The binder covered a stretch of the surface of a GrpB family protein from Bacillota, running from a few strands and loops across neighboring helices. The starting design was a 64-residue miniprotein with two helices. Everything said here about structure and binding was computed, and none of it was measured.

Target: MRVIVTEYQPAWVEQFEEEAQALKQILKENCLKVEHIGSTSVPNLAAKPIIDFLVIVEEIEKVDLLQWEFERIGYEYMGEFGLSGRRYLRKGPIKRTHHVHIYQFDNTQEILRHLAFRNYLRENPAIATTYGTLKKQLAQAHPDSIDKYMDGKDAFIKKIEKEALKKYWEK

Starting binder: MLAFLTEKQWREFFEFFRKFFQILLRRAKKAGDPEALLRIKRRAAEASREFIELFTADVKRILQ

Predicted starting complex, target first:
Amino acid sequence: MRVIVTEYQPAWVEQFEEEAQALKQILKENCLKVEHIGSTSVPNLAAKPIIDFLVIVEEIEKVDLLQWEFERIGYEYMGEFGLSGRRYLRKGPIKRTHHVHIYQFDNTQEILRHLAFRNYLRENPAIATTYGTLKKQLAQAHPDSIDKYMDGKDAFIKKIEKEALKKYWEK
Amino acid sequence: MLAFLTEKQWREFFEFFRKFFQILLRRAKKAGDPEALLRIKRRAAEASREFIELFTADVKRILQ
Repeated sequence: MRVIVTEYQPAWVEQFEEEAQALKQILKENCLKVEHIGSTSVPNLAAKPIIDFLVIVEEIEKVDLLQWEFERIGYEYMGEFGLSGRRYLRKGPIKRTHHVHIYQFDNTQEILRHLAFRNYLRENPAIATTYGTLKKQLAQAHPDSIDKYMDGKDAFIKKIEKEALKKYWEK
Repeated sequence: MLAFLTEKQWREFFEFFRKFFQILLRRAKKAGDPEALLRIKRRAAEASREFIELFTADVKRILQ
């Protein structure tokens, strides 16, 4: 799969909103909230054009009863996919377009992990710009290796976490 | 990842989760389902303890 990073597109917000409505219609009252997460949720952040969704539900096991409904609108139903208590959906088997992460409302660690990252970048535009530049450089350096692209991103995220700890305490 | 949250952000996330418990408690009360009400109260207590533990762990890491 080729790694493509583009400049921020305001249309990503509209794409999120449209698909969020489709997800809510399937999940009905079990759905408590759908949040836009990941790099496409951060204004002016260069990103792969893949919309990430955080879906918070009352009862995670009820999501399994809806597998056909998600598949009918083009999702692959991946189950936990390596994270106990998650339900993971992805759309676009050749050209990925959507990732959906579904958690029960009381899975506080996983929900916070997604939202804290997003909120930090939204509140720190200079860091978001630096991250976007790095992603473009990684995509250019590793256009055919998603693994090397991901490894470079992970190193940066660990670095900014360490820097944020120091800055937080110095205030 | 949680280590970079400010005190204001921790309060905002606490309120974010509290709203879900309030919604679910209201639903259980309207349905007249005392067993569901008790389960949701127990889940809320567990989640509150976990949330406090996450925040405390972040403070300890900063001091090191």

Each variant was made from the parent, meaning the best design so far. Changes always refer to binder residues.

## Variant 1: positions 5, 17, 27 and 54

Tyrosine in place of both Leu5 and Arg27, with serine in place of both Phe17 and Leu54, greatly reduced predicted binding. No reliable pose emerged. In the parent, Phe17 on the first helix had lain against target Thr108, Ile111 and Leu112, a patch too large for serine to cover. Arg27 had formed a salt bridge with target Glu58, while Leu5 and Leu54 had touched target Ala116 and Gln109, respectively. Any of these changes could have contributed.

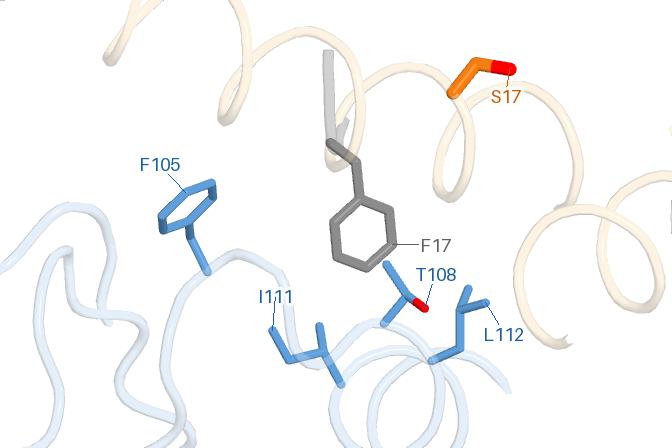
Serine (orange) in place of Phe17 (gray), overlaid on the parent's pose, with target Phe105, Thr108, Ile111 and Leu112 in blue. Here and below, any dashes link polar atoms that lie close in one sampled model; the discussion ignores those that don't recur across predictions.

## Variant 2: positions 5, 9, 47 and 62

This variant had phenylalanine in place of Leu5, leucine in place of both Gln9 and Ala47, and tyrosine in place of Ile62. By the model, it was far less likely to bind, and its placement was uncertain. Leucine could not reproduce Gln9's hydrogen bond to target Glu123. The other changes added bulk near target Ala116, Thr108 and Leu165, so crowding was also possible.

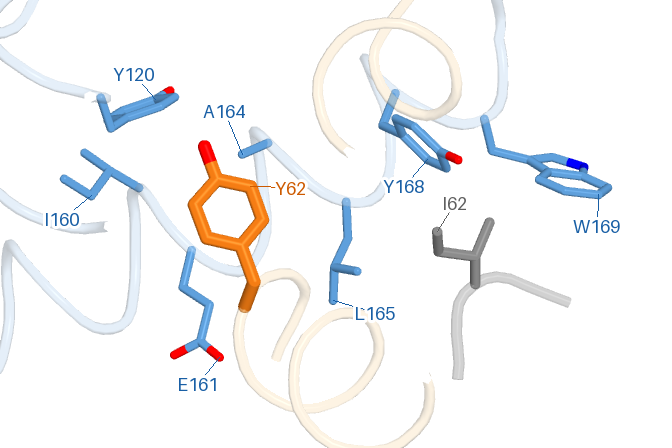
Tyrosine in place of Ile62, overlaid on the parent's pose near target Leu165, Tyr168 and Trp169.

## Variant 3: position 16

Asparagine in place of Phe16 sharply reduced predicted binding, leaving no dependable pose. From the first helix, Phe16 had reached target Ile56 and Leu115. Those hydrocarbon side chains offer an amide no hydrogen bonds, so the position probably needed a nonpolar residue.

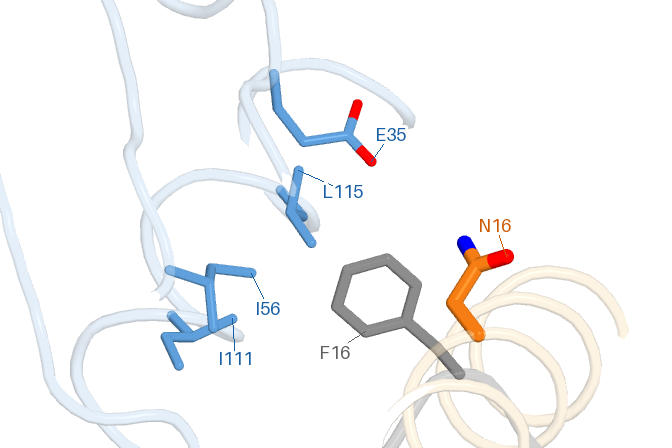
Asparagine in place of Phe16, with target Ile56, Ile111 and Leu115.

## Variant 4: positions 5, 17, 43 and 62

With tryptophan in place of Leu5, leucine in place of Phe17, phenylalanine in place of Arg43 and glutamate in place of Ile62, predicted binding was greatly reduced. The model found no convincing arrangement. Arg43 on the second helix had paired with target Asp106, and Ile62 had rested on target Leu165 and Trp169, nonpolar neighbors ill suited to a charge. These effects could not be separated from the size changes at 5 and 17.

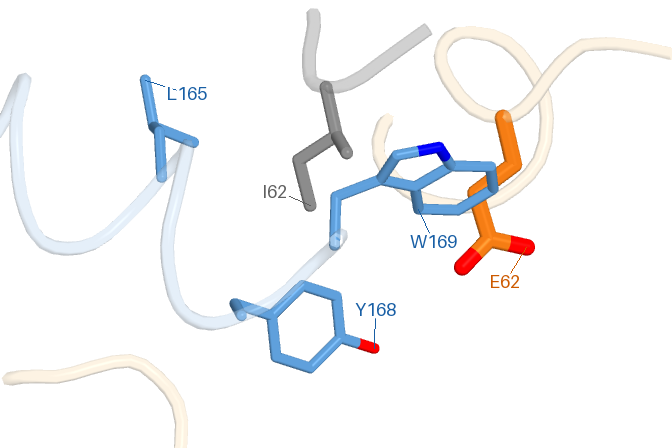
Glutamate in place of Ile62, overlaid on the parent's pose beside target Leu165, Tyr168 and Trp169.

## Variant 5: positions 17 and 21

Glutamine in place of Phe17 and leucine in place of Phe21 made the design much less likely to bind, by the model. Its pose was unresolved. The two rings, a helical turn apart, had covered adjoining target patches, Phe17 around Ile111 and Phe21 at Phe105. A polar group facing the first patch was a plausible cause, though it was not tested alone.

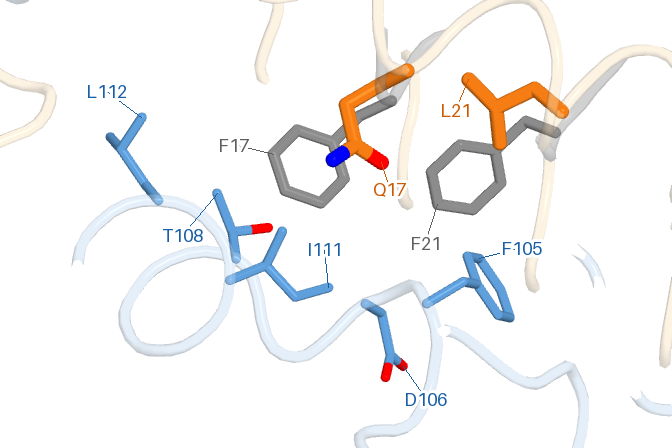
Glutamine in place of Phe17 and leucine in place of Phe21, with target Phe105, Thr108, Ile111 and Leu112.

## Variant 6: positions 4 and 62

Leucine in place of Phe4, together with valine in place of Ile62, reduced predicted binding. Both positions lay in terminal loops, where Phe4 had met target Phe117, Tyr120, Glu161 and Ala164, and Ile62 had met target Leu165 and Trp169. Both replacements were smaller and may have covered too little in this parent, but there was no trustworthy pose to check.

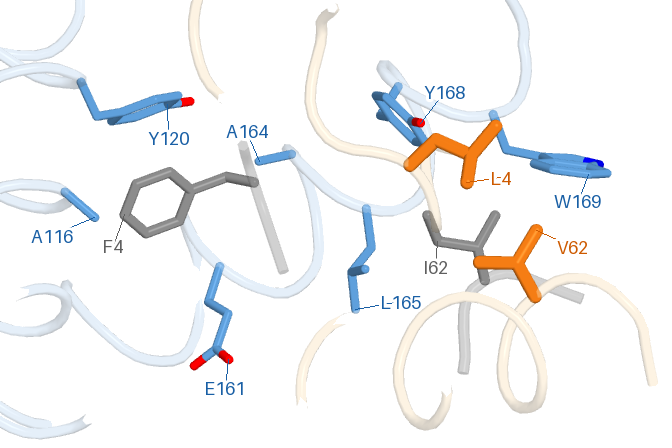
Leucine in place of Phe4 and valine in place of Ile62, overlaid on the parent's pose near target Tyr120, Ala164, Leu165 and Trp169.

## Variant 7: positions 3, 13, 61 and 62

The changes were lysine in place of Ala3, arginine in place of Phe13, methionine in place of Arg61 and leucine in place of Ile62. Predicted binding was greatly reduced, with no settled pose. Phe13 had sat on target Leu112, Leu115 and Ala116, and Ala3 and Ile62 on target Leu165. Bringing positive charges to these nonpolar surfaces may have been costly. The changes also removed Arg61, which had paired with target Glu161.

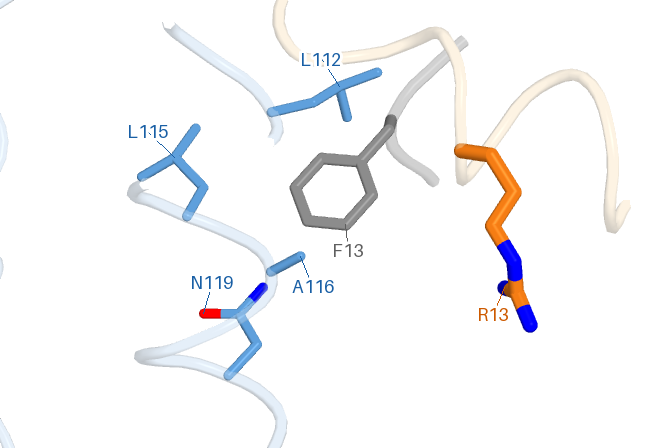
Arginine in place of Phe13, overlaid on the parent's pose with target Leu112, Leu115 and Ala116.

## Variant 8: positions 1, 4, 20 and 54

Aspartate in place of Met1, tyrosine in place of both Phe4 and Phe20, and isoleucine in place of Leu54 left the design far less likely to bind, by the model. It could not be placed reliably. Met1 had touched target Phe117 and made a backbone hydrogen bond to target Glu161, which might repel an aspartate. The tyrosines also brought hydroxyls to largely nonpolar sites, so the cause remained open.

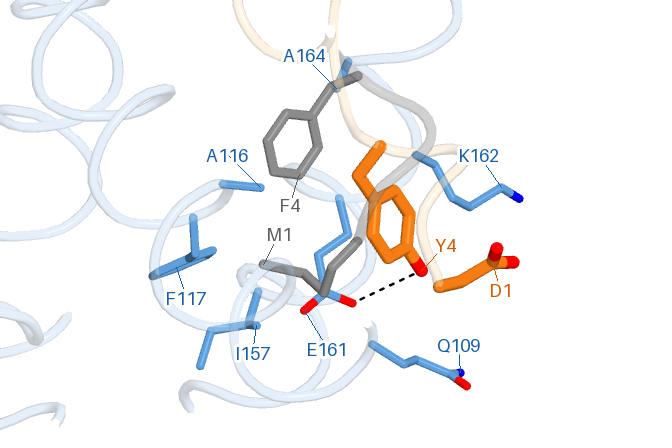
Tyrosine in place of Phe4 and aspartate in place of Met1, with target Phe117, Ile157, Glu161 and Ala164.

## Variant 9: position 2

Predicted binding was reduced with asparagine in place of Leu2, and the pose became uncertain. Leu2, in the N-terminal loop, had leaned on target Leu112. An amide probably shielded that leucine less well.

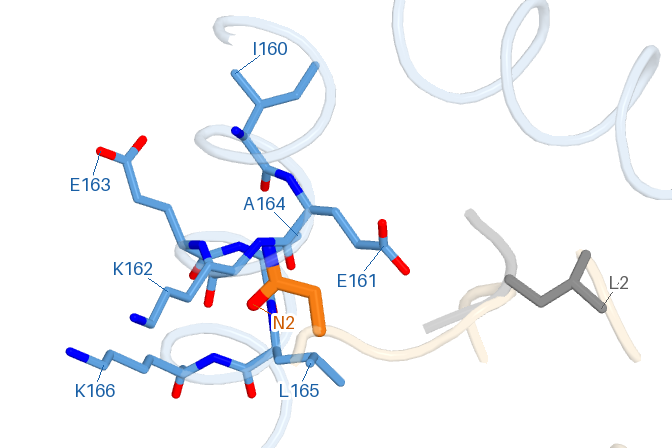
Asparagine in place of Leu2, overlaid on the parent's pose with target Glu161, Ala164 and Leu165.

## Variant 10: positions 1, 4, 24 and 61

Phenylalanine in place of Met1, leucine in place of both Phe4 and Arg61, and alanine in place of Leu24 improved predicted binding. Phe1 kept methionine's contact with target Phe117 and its backbone bond to Glu161, and added target Ala116, Tyr120 and Ile157. Leu4 retained target Tyr120 and Ala164. Ala24 kept only target Phe105, and Leu61 gave up the salt bridge and merely grazed target Tyr168.

The new ring may have filled space vacated at position 4, which would explain why Leu4 fared differently in variant 6. No change was isolated, however, and all four passed into the new parent.

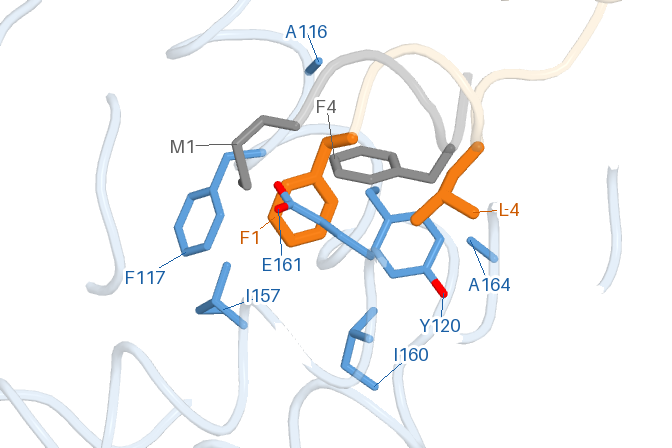
Phenylalanine in place of Met1 and leucine in place of Phe4, with target Phe117, Tyr120, Ile157 and Ala164.

## Variant 11: position 62

Valine in place of Ile62 left predicted binding essentially unchanged. Ile62 had no lasting target contact in this parent, while valine touched target Tyr168. That contact apparently added little, and the change was not kept.

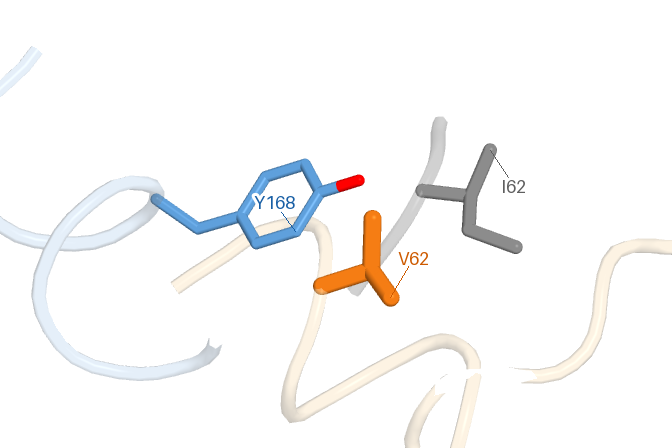
Valine in place of Ile62 near target Tyr168, with the parent overlaid on the new pose.

## Variant 12: position 46

With lysine in place of Glu46, the design was about as likely to bind, by the model. Neither side chain on the second helix steadily engaged the target, which probably made the charge reversal tolerable. Elsewhere, binder Arg39 gained a salt bridge to target Glu59, and binder Arg43 lost a hydrogen bond to the backbone of target Asp106. The parent was retained.

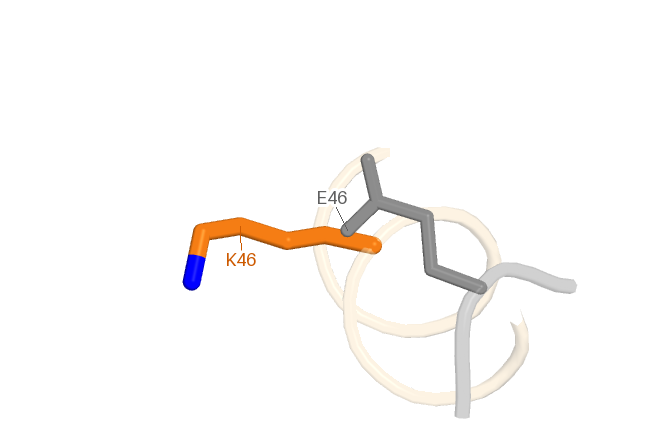
Lysine in place of Glu46, with no target residue close enough to be drawn.

## Variant 13: position 36

Arginine in place of Ala36 made the design more likely to bind, by the model. Alanine had made no steady contact from the second helix, whereas the long, positive arginine formed a salt bridge with target Glu58. This probably explained the gain, although binder Leu4 also picked up target Leu165 and binder Leu5 loosened from target Ala116. The variant became the parent.

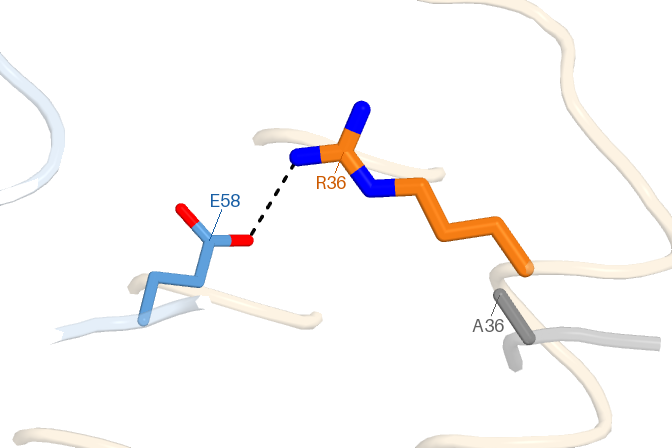
Arginine in place of Ala36, with target Glu58.

## Variant 14: position 62

Valine in place of Ile62, now alongside Arg36, produced no appreciable change in predicted binding. Isoleucine touched target Tyr168 in this parent. Valine did too, and added packing and a backbone hydrogen bond with target Trp169. The extra contacts brought no evident benefit, so isoleucine stayed.

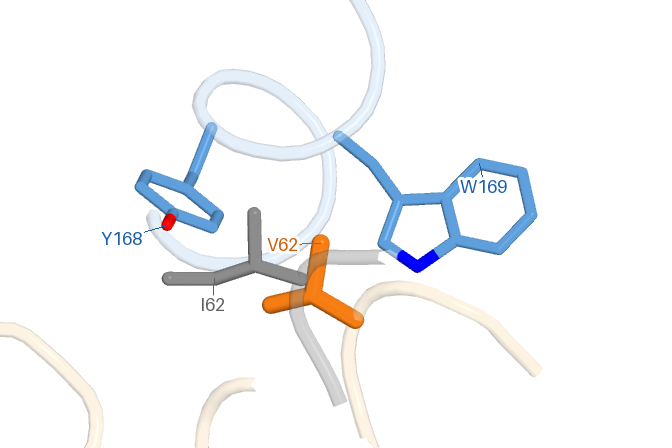
Valine in place of Ile62, with target Tyr168 and Trp169.

## Variant 15: position 17

Tyrosine in place of Phe17 greatly reduced predicted binding, and no credible pose remained. The only addition was a hydroxyl, on the ring that had fitted against target Thr108, Ile111 and Leu112. The site probably lacked room or a bonding partner for it. Together with the serine, leucine and glutamine variants, this suggested a close fit to phenylalanine.

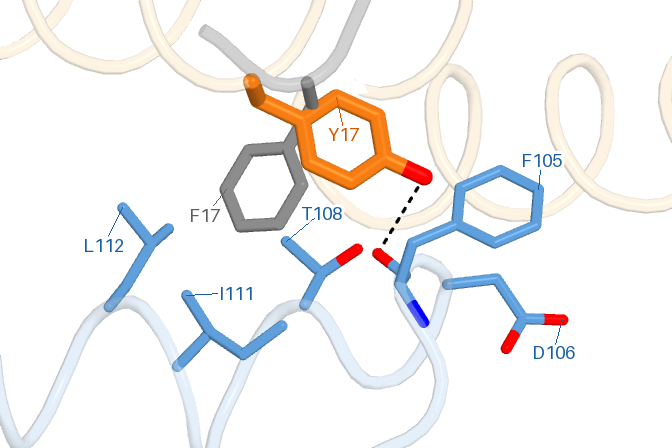
Tyrosine in place of Phe17, with target Phe105, Thr108, Ile111 and Leu112.

## Variant 16: positions 43 and 52

Predicted binding improved with histidine in place of Arg43 and asparagine in place of Ile52, both on the second helix. Arginine had formed a salt bridge with target Asp106 and a hydrogen bond to its backbone. Histidine still touched and hydrogen-bonded to Asp106, without the salt bridge. Position 52 made no steady target contact before or after. The contacts did not explain the gain, and both changes were carried forward.

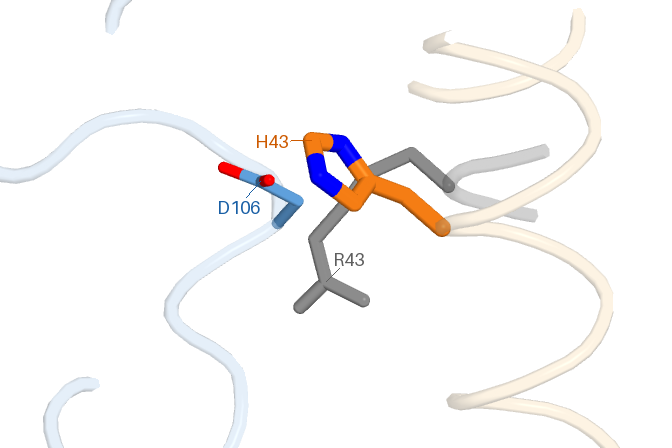
Histidine in place of Arg43, with target Asp106.

## Variant 17: positions 20 and 51

Leucine in place of Phe20 and asparagine in place of Phe51 made binding much less likely, by the model. On the first helix, Leu20 kept target Leu32, Lys33 and Ile56 but no longer reached Phe105. On the second, Asn51 traded packing against target Leu112 for a hydrogen bond to Thr108, and binder Phe17 lost Leu112 as well. The new bond apparently could not offset the lost nonpolar cover.

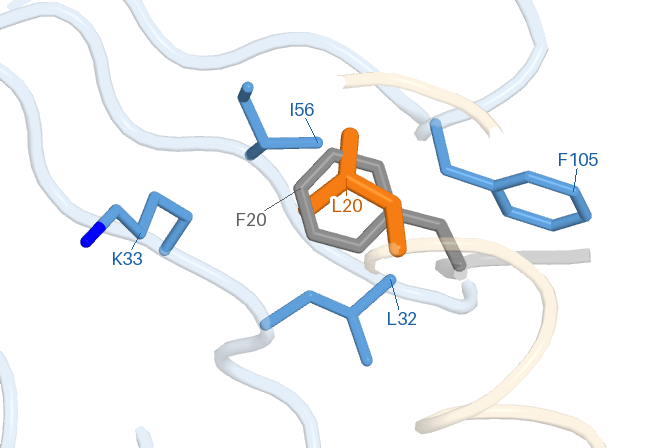
Leucine in place of Phe20, with target Leu32, Lys33, Ile56 and Phe105.

## Variant 18: position 20

Leucine in place of Phe20, on its own, reduced predicted binding. It held target Leu32 and Ile56 but lost Lys33 and Phe105, and binder Arg27 lost its salt bridge to target Glu58. The larger ring seemed necessary to span the site. The drop was milder than in variant 17, implying that Asn51 had added a cost there.

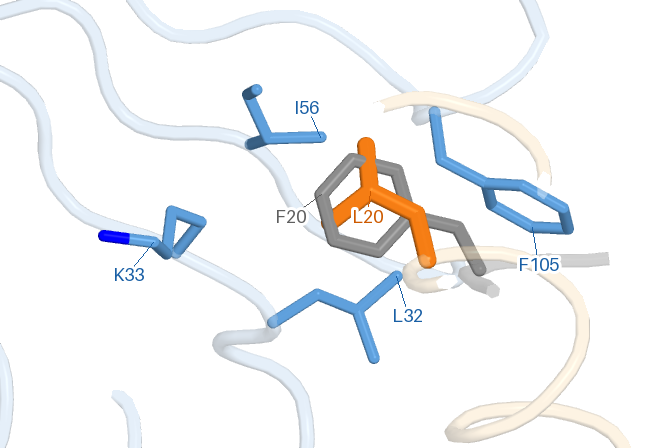
Leucine in place of Phe20 as a single change, with target Leu32, Lys33, Ile56 and Phe105.

## Variant 19: positions 5, 16, 21 and 50

Isoleucine in place of Leu5, methionine in place of Phe16, glycine in place of Phe21 and aspartate in place of Glu50 left predicted binding roughly unchanged. The pose shifted, however. Met16 kept target Leu115 but lost Ile56, Gly21 hardly reached target Phe105, and Asp50 touched target Thr108 without glutamate's hydrogen bonds. Ile5 packed against target Ala116 and made a backbone hydrogen bond to Tyr168. Binder Phe1 moved from target Ala116, Phe117 and Tyr120 to Gln109, Leu112 and Arg113. The rearrangement may have offset the losses, and the changes were not kept.

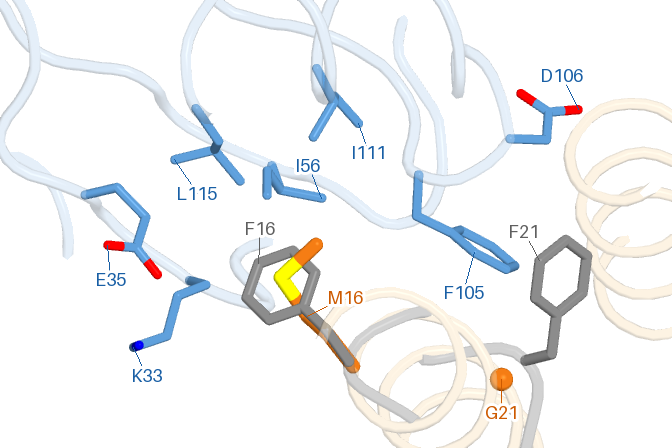
Methionine in place of Phe16 and glycine in place of Phe21, with target Ile56, Phe105, Asp106 and Leu115.

## The resulting design

Variant 16 was the best overall. By the model, it was far more likely to bind than the starting design, and its interface was predicted with confidence. It carried Phe1, Leu4, Ala24, Arg36, His43, Asn52 and Leu61.

Final binder: FLALLTEKQWREFFEFFRKFFQIALRRAKKAGDPERLLRIKRHAAEASREFNELFTADVKLILQ

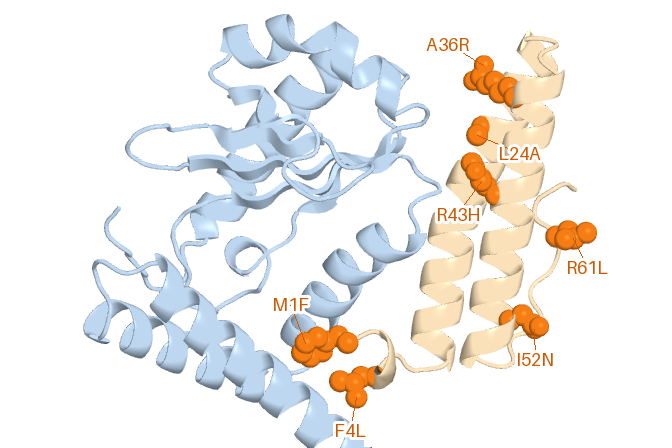
The final complex, with the target pale blue, the binder pale orange and side chains that differ from the start as orange spheres.

## What the target wanted

The predictions favored a nonpolar face on the binder's first helix. Phe17 against target Thr108, Ile111 and Leu112 and Phe20 between target Leu32, Ile56 and Phe105 were both supported by single changes. Position 16 favored a nonpolar side chain toward target Leu115. Binder Leu2, Phe13 and Phe51 helped cover target Leu112, and Phe1 with Leu4 covered the area around target Tyr120, though the evidence for all but Leu2 came from combined changes.

Around this core, the predictions favored arginine at 36, which joined binder Arg27 at target Glu58, and accepted histidine at 43 beside target Asp106. They tolerated lysine at 46 and, in later parents, valine at 62. The changes to avoid, by the model, were polar side chains at 2, 16 and probably 51, even an added hydroxyl at 17, and the smaller leucine at 20.